Researcher: The target is the bacterial transcriptional regulator SinR: MVRKSSDSLRTVLAENIKTFRREKGFSQEELAERCGLHRTYIGSVERHERNVTLSTLEVLASTLGVTVPELLTERESPSNNEQMGKLE

The starting binder is a nanobody, numbered sequentially rather than by an antibody scheme: EVQLVESGGGLVQAGGSLRLFCAASGFTHDAWIIAWLRQAPGKRREWVAYINFLGETNYADSVRDRFTISRDNAKNTVSLQMNSLKPEDTAIYFCAAKDLLKSPPGYLIDNLDHWGQGTQVTVSS

Backbone model:
């Protein structure tokens, strides 16, 4: 709980980007190339070092095949993972 | 109705410099990449440089250190400063754009949505 109470949107975003990127089989470099961002920018987001703009969130979501809410929603076990009914 | 219009092409001697301009209009959001590509006679079109909505730039190896892409948001223009020009830089140069929110995900060079008409650059030896 305390570790989760220190979580910011940066931390949630970083963990979700890693998760969704790995599900696609993308390296940081491949994700960067597909979304038109520098790899170092992707790395800094995944290290919790950046506040991103809404446009950046939309680009990342589109590239990863998810929604912006999914990028910003803390994930727990798969059995507790509920999203708005956006999935098929 | 995104429109891209190139200008600044012309004839220049080897070793010289030229600045190309791309006037951009009709964007409804800021998540765009603007790129310069070129096509020499009898060759495939190749990308030269691009600048993304964060201002990050990328260059083809053949032009790195000689060309500089930049964006002036106040004038809605993207420019390509070309220095130390060589005869092999002779080509039609195109400004092109990709909508990062509406275009299919994929490698940049394969999925540019909008194109200008091109401007000729000729470098004489």

Where does it sit?

Modeller: On SinR's stretch from Glu33 to Tyr41, including the Gly36–His38 loop, and on the helix carrying Ser55, Val59 and Ser62. All structures and effects here come from computation, not experiment.

Researcher: Summarise the binding consequence of Tyr50→Arg/Asn52→Gln. In CDR2, Tyr50 grazes SinR's Gly36, and Asn52 hydrogen-bonds to that glycine's backbone.

Modeller: Greatly reduced predicted binding, with no reliable placement. The longer glutamine may overshoot the hydrogen bond, but the arginine could also be responsible.

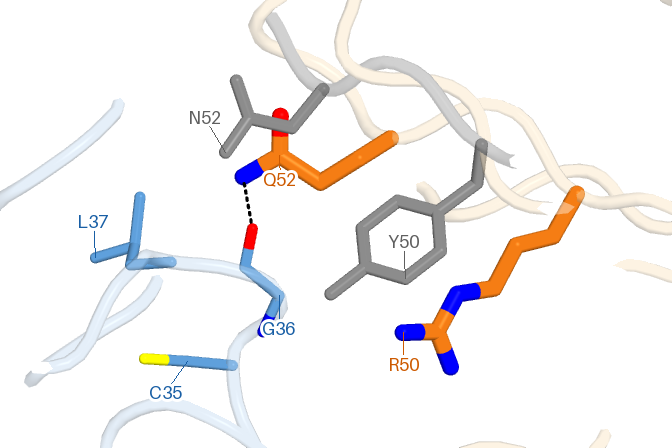
Tyr50→Arg/Asn52→Gln, with old side chains gray, new ones orange, and SinR's Cys35, Gly36 and Leu37 blue. Here and below, any dashes link polar atoms that lie close in one sampled model; the text follows the consensus of the predictions, so the two can differ.

Researcher: How does Asn52→Thr/Gly106→Asp look? It changes the same asparagine and a CDR3 glycine that brushes SinR's Glu33 and Arg34.

Modeller: Poor; modelled binding deteriorates, and the pose is uncertain. Threonine may fall short of the target backbone, or aspartate may repel Glu33.

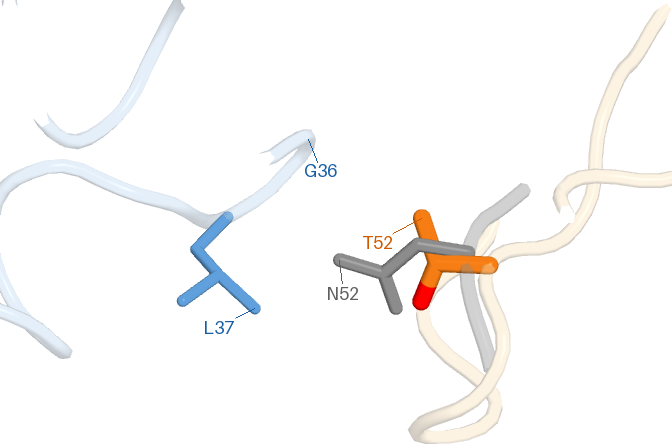
Asn52→Thr beside SinR's Gly36 and Leu37.

Researcher: What would you anticipate from Asn52→Leu alone, replacing the amide that bonds to SinR's Gly36?

Modeller: A steep predicted decline, without a trustworthy pose. Leucine is similar in size but its side chain cannot hydrogen-bond, which suggests that this polar contact matters.

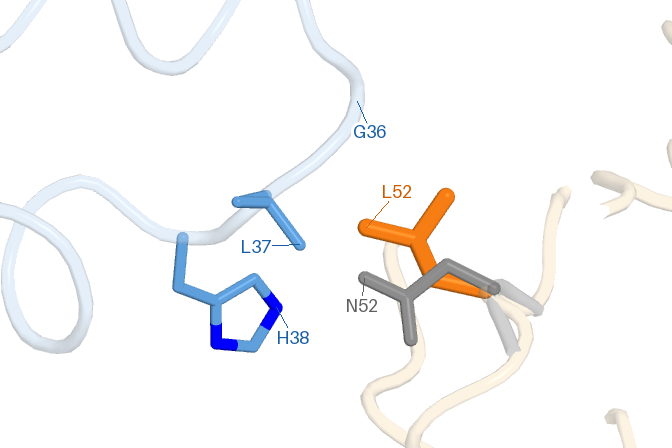
Asn52→Leu, laid onto the starting pose, near SinR's Gly36, Leu37 and His38.

Researcher: Summarise Asn52→Thr/Phe53→Ile. Besides the bond to Gly36, this involves a ring resting against SinR's Leu37, Ser55, Thr56 and Val59.

Modeller: Much weaker computed binding, and no dependable placement. Isoleucine probably covers that largely hydrophobic patch less fully, though its effect cannot be separated from the threonine's.

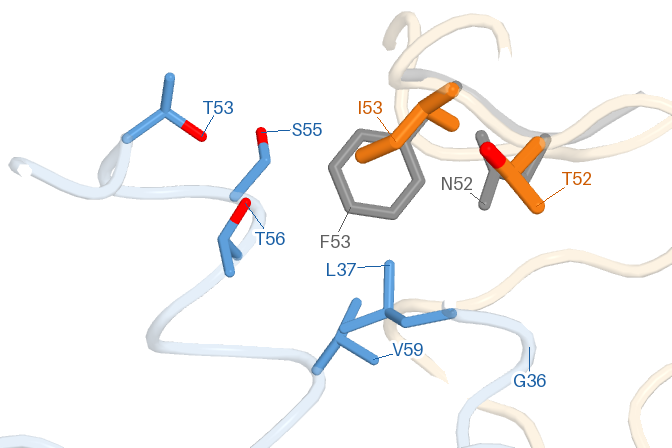
Asn52→Thr/Phe53→Ile, laid onto the starting pose, with SinR's Gly36, Leu37, Thr56 and Val59.

Researcher: How does Glu56→Ile/Tyr107→Gly look? The binder's Glu56 lies against SinR's His38 and hydrogen-bonds to its backbone, while Tyr107 leans on SinR's Glu33.

Modeller: Very poor; predicted binding falls sharply, leaving no clear pose. Isoleucine cannot keep that hydrogen bond and glycine may loosen CDR3, so either could contribute.

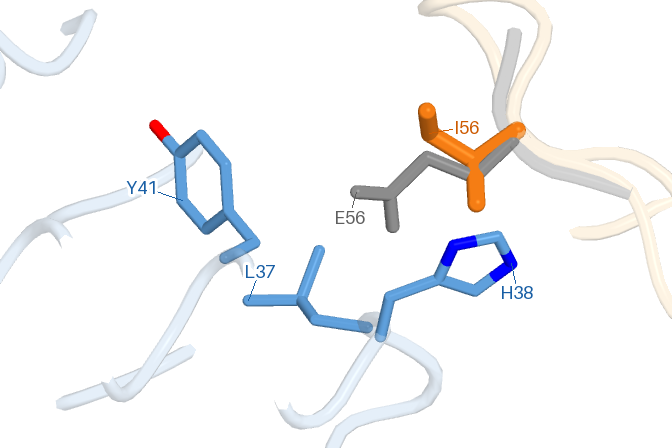
Glu56→Ile, laid onto the starting pose, near SinR's Leu37, His38 and Tyr41.

Researcher: What would you expect from Phe53→Asn/Asn58→Ser? Phe53 covers the target patch around Leu37 and Val59, and Asn58 hydrogen-bonds to SinR's His38.

Modeller: A large decline in modelled binding, with the placement unresolved. A small polar residue seems ill suited to that patch, and serine may not reach the histidine.

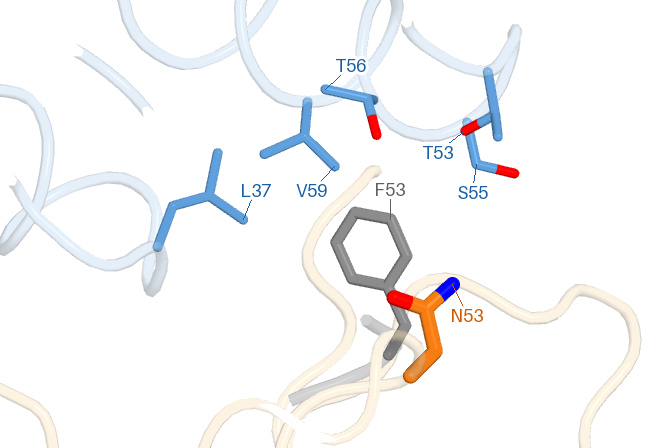
Phe53→Asn, laid onto the starting pose, facing SinR's Leu37, Ser55, Thr56 and Val59.

Researcher: Sum up Leu54→Asn/Glu56→Asn. Leu54 nestles against SinR's Leu37 and Tyr41, next to Glu56's hold on His38.

Modeller: Strongly reduced predicted binding. There is no reliable pose to inspect, but losing hydrophobic contact while shortening a hydrogen-bonding side chain could undermine CDR2's fit.

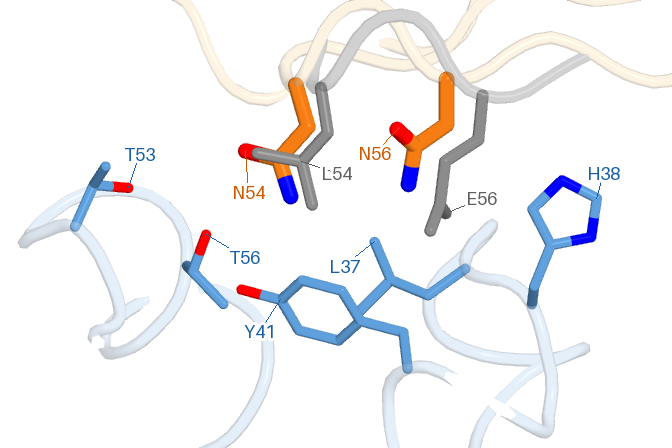
Leu54→Asn/Glu56→Asn with SinR's Leu37, His38 and Tyr41.

Researcher: How does Glu56→Met look, changing only that partner of SinR's His38?

Modeller: Unremarkable, with computed binding about unchanged. The pose differs, however, and Met56 touches SinR's Val59. Hydrophobic contact there may compensate, so this does not show that methionine can do glutamate's job. The starting design remains the baseline.

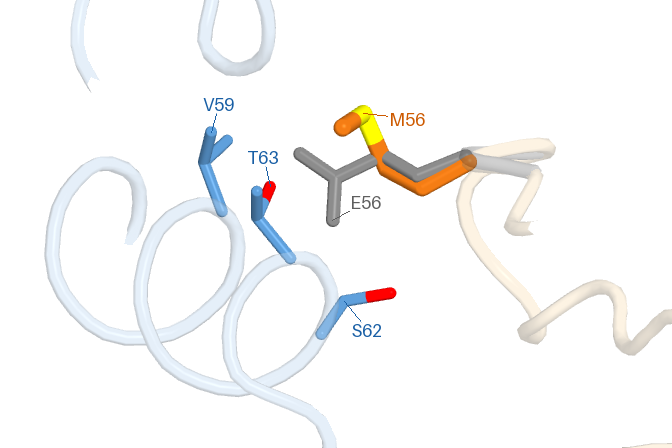
Glu56→Met, with the old binder laid onto the new pose, near SinR's Val59, Ser62 and Thr63.

Researcher: What would you anticipate from Tyr107→Arg, where the CDR3 ring rests on SinR's Glu33?

Modeller: An improvement in predicted binding, making this mutant the baseline. A salt bridge is the tempting explanation, but Arg107 has no consistent target contact. The binder's Leu101 gains a backbone hydrogen bond to SinR's Ser62, so perhaps the loop settles better without the ring.

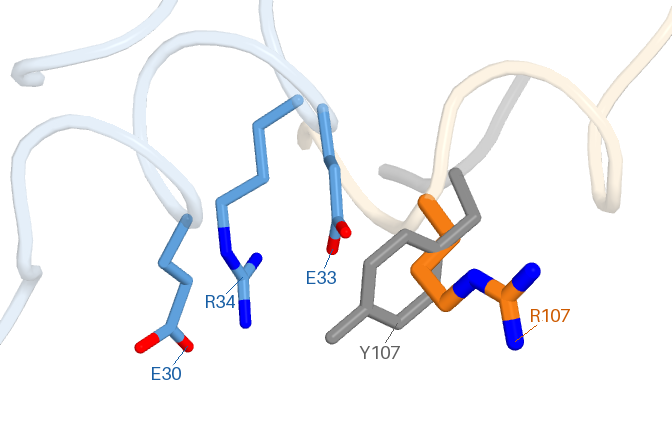
Tyr107→Arg near SinR's Glu30, Glu33 and Arg34.

Researcher: Summarise Arg107→Ile, replacing that unengaged arginine.

Modeller: Essentially unaltered modelled binding, so arginine stays. Ile107 touches SinR's Gly36, and the binder's Gly106 gains a backbone-to-backbone hydrogen bond with SinR's Arg34. Positive charge at 107 therefore seems dispensable.

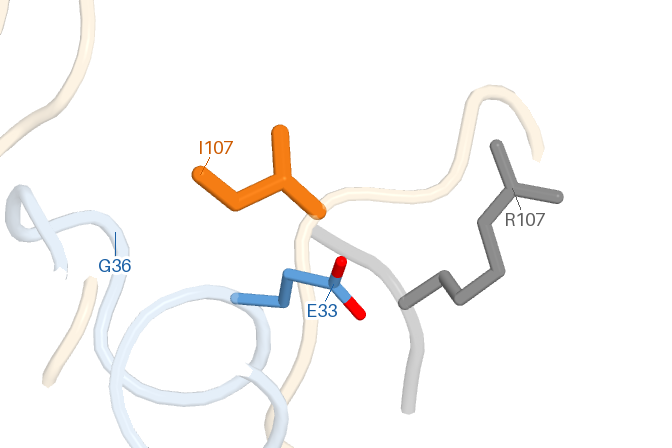
Arg107→Ile, with the old binder laid onto the new pose, beside SinR's Glu33 and Gly36.

Researcher: How does Leu108→Val look? This CDR3 leucine shares a backbone-to-backbone hydrogen bond with SinR's Glu33.

Modeller: Very promising: predicted binding improves greatly, and the swap joins the baseline. Val108 keeps the bond and fits against SinR's Arg34, Cys35 and Gly36, while Arg107 now contacts Glu33. The shorter side chain probably lets CDR3 sit closer to the end of that helix.

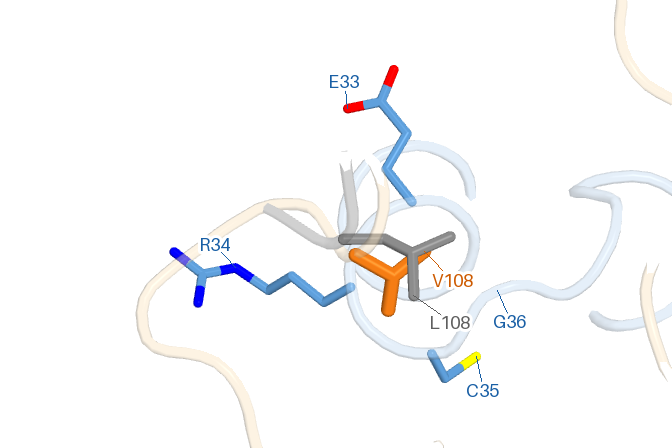
Leu108→Val with SinR's Glu33, Arg34, Cys35 and Gly36.

Researcher: What would you expect from Phe53→Tyr/Leu101→Ile? Phe53 covers the target's Leu37 patch, and Leu101 touches SinR's Glu58 and Val59 while its backbone bonds to Ser62.

Modeller: Essentially no predicted change, so neither is kept. Tyr53 adds a hydrogen bond to SinR's Thr56 but leaves Ser55, and Ile101 loses Val59. Elsewhere, the binder's Ser103 gains packing against Ser62, while its Leu54 loses Leu37. The gains and losses may cancel.

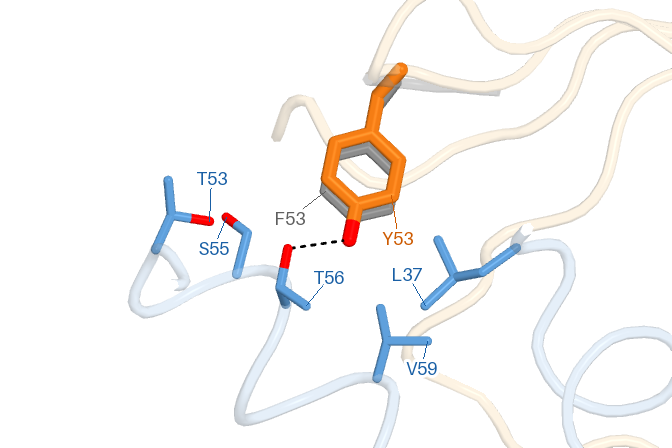
Phe53→Tyr among SinR's Leu37, Ser55, Thr56 and Val59.

Researcher: Summarise Leu54→Ile/Glu56→Trp. Leu54 meets SinR's Leu37 and Tyr41, and Glu56 bonds to the target's His38 backbone.

Modeller: Greatly reduced computed binding, with no convincing pose. Isoleucine branches nearer the backbone and may fit badly, or tryptophan may crowd the target loop.

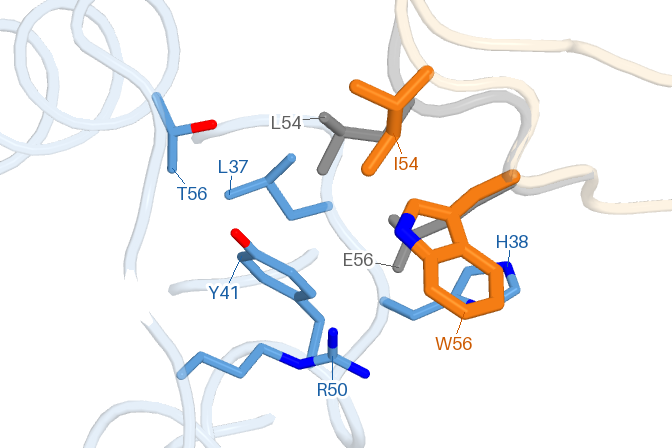
Leu54→Ile/Glu56→Trp, laid onto the baseline pose, near SinR's Leu37, His38 and Tyr41.

Researcher: How does Ile33→Leu/Ser103→Pro look? In the baseline, CDR1's Ile33 only skims SinR's Gly36, and CDR3's Ser103 makes a backbone hydrogen bond to SinR's Ser62.

Modeller: Promising: modelled binding improves, and both swaps are carried forward. Leu33 sits against Gly36, and Pro103 trades the hydrogen bond for packing against Ser62. A closer leucine fit or a stiffer loop could explain it, but neither swap is isolated.

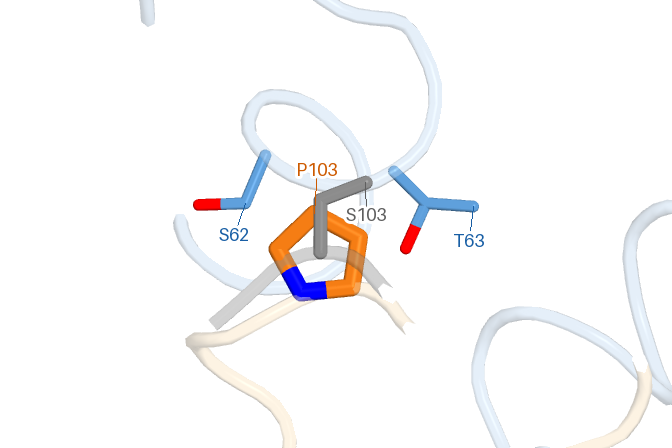
Ser103→Pro beside SinR's Ser62 and Thr63.

Researcher: What would you anticipate from Val108→Leu now? The valine bonds to SinR's Glu33 through its backbone and touches Arg34, Cys35 and Gly36.

Modeller: A decline in predicted binding, so valine stays. Leu108 keeps the bond and Arg34 but loses Cys35 and Gly36. The binder's Leu33 and Arg107 also lose their packing, consistent with the longer side chain propping the surfaces apart.

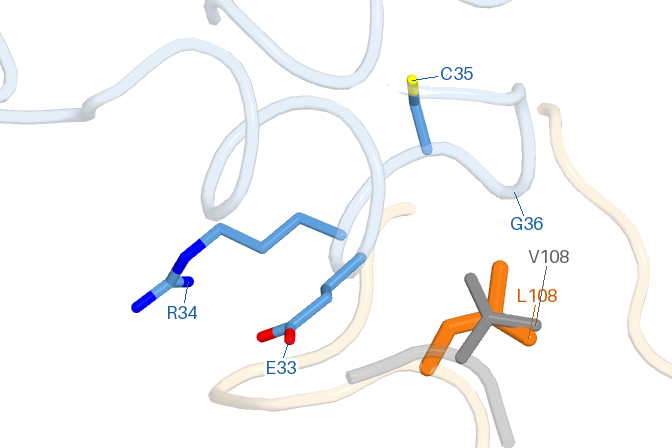
Val108→Leu with SinR's Glu33, Arg34, Cys35 and Gly36.

Researcher: Sum up Thr57→His. This CDR2 threonine hydrogen-bonds through its backbone to SinR's His38.

Modeller: Computed binding is about unaltered, and threonine stays. His57 makes the same bond, which presumably depends little on the side chain.

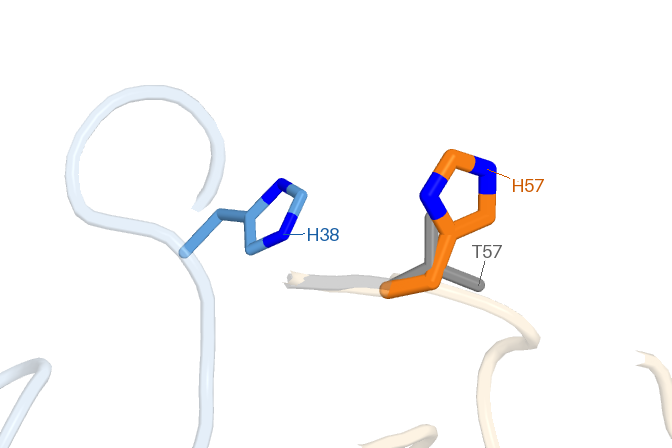
Thr57→His beside SinR's His38.

Researcher: Which design ranks highest overall?

Modeller: The mutant carrying Ile33→Leu/Ser103→Pro/Tyr107→Arg/Leu108→Val, which has a confidently modelled interface and is predicted to bind far better than the start: EVQLVESGGGLVQAGGSLRLFCAASGFTHDAWLIAWLRQAPGKRREWVAYINFLGETNYADSVRDRFTISRDNAKNTVSLQMNSLKPEDTAIYFCAAKDLLKPPPGRVIDNLDHWGQGTQVTVSS

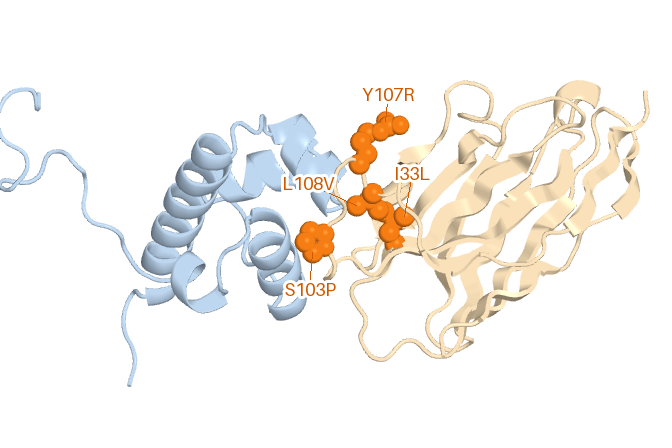
The whole final complex, with SinR pale blue, the binder pale orange, and side chains that differ from the start as orange spheres.

Researcher: What does this target want from a binder?

Modeller: The predictions favor preserving CDR2: an aromatic ring at 53 and leucine at 54 over SinR's Leu37, Tyr41 and Val59, with Asn52, Glu56 and Asn58 hydrogen-bonding to the target's Gly36–His38 loop. The case for Asn52 is clearest, since the others rest mostly on paired swaps. The binder's Asp30 bonds to SinR's Ser55, and its Leu100 and Leu101 cover Val59.

In CDR3, they favor compact valine at 108 and arginine or isoleucine over tyrosine at 107. Pro103 is favored together with CDR1's Leu33, and binder position 57 tolerates histidine. They argue against leucine at 52 or 108, and against paired swaps that put small polar residues at 53 or 54 or disturb two CDR2 contacts at once.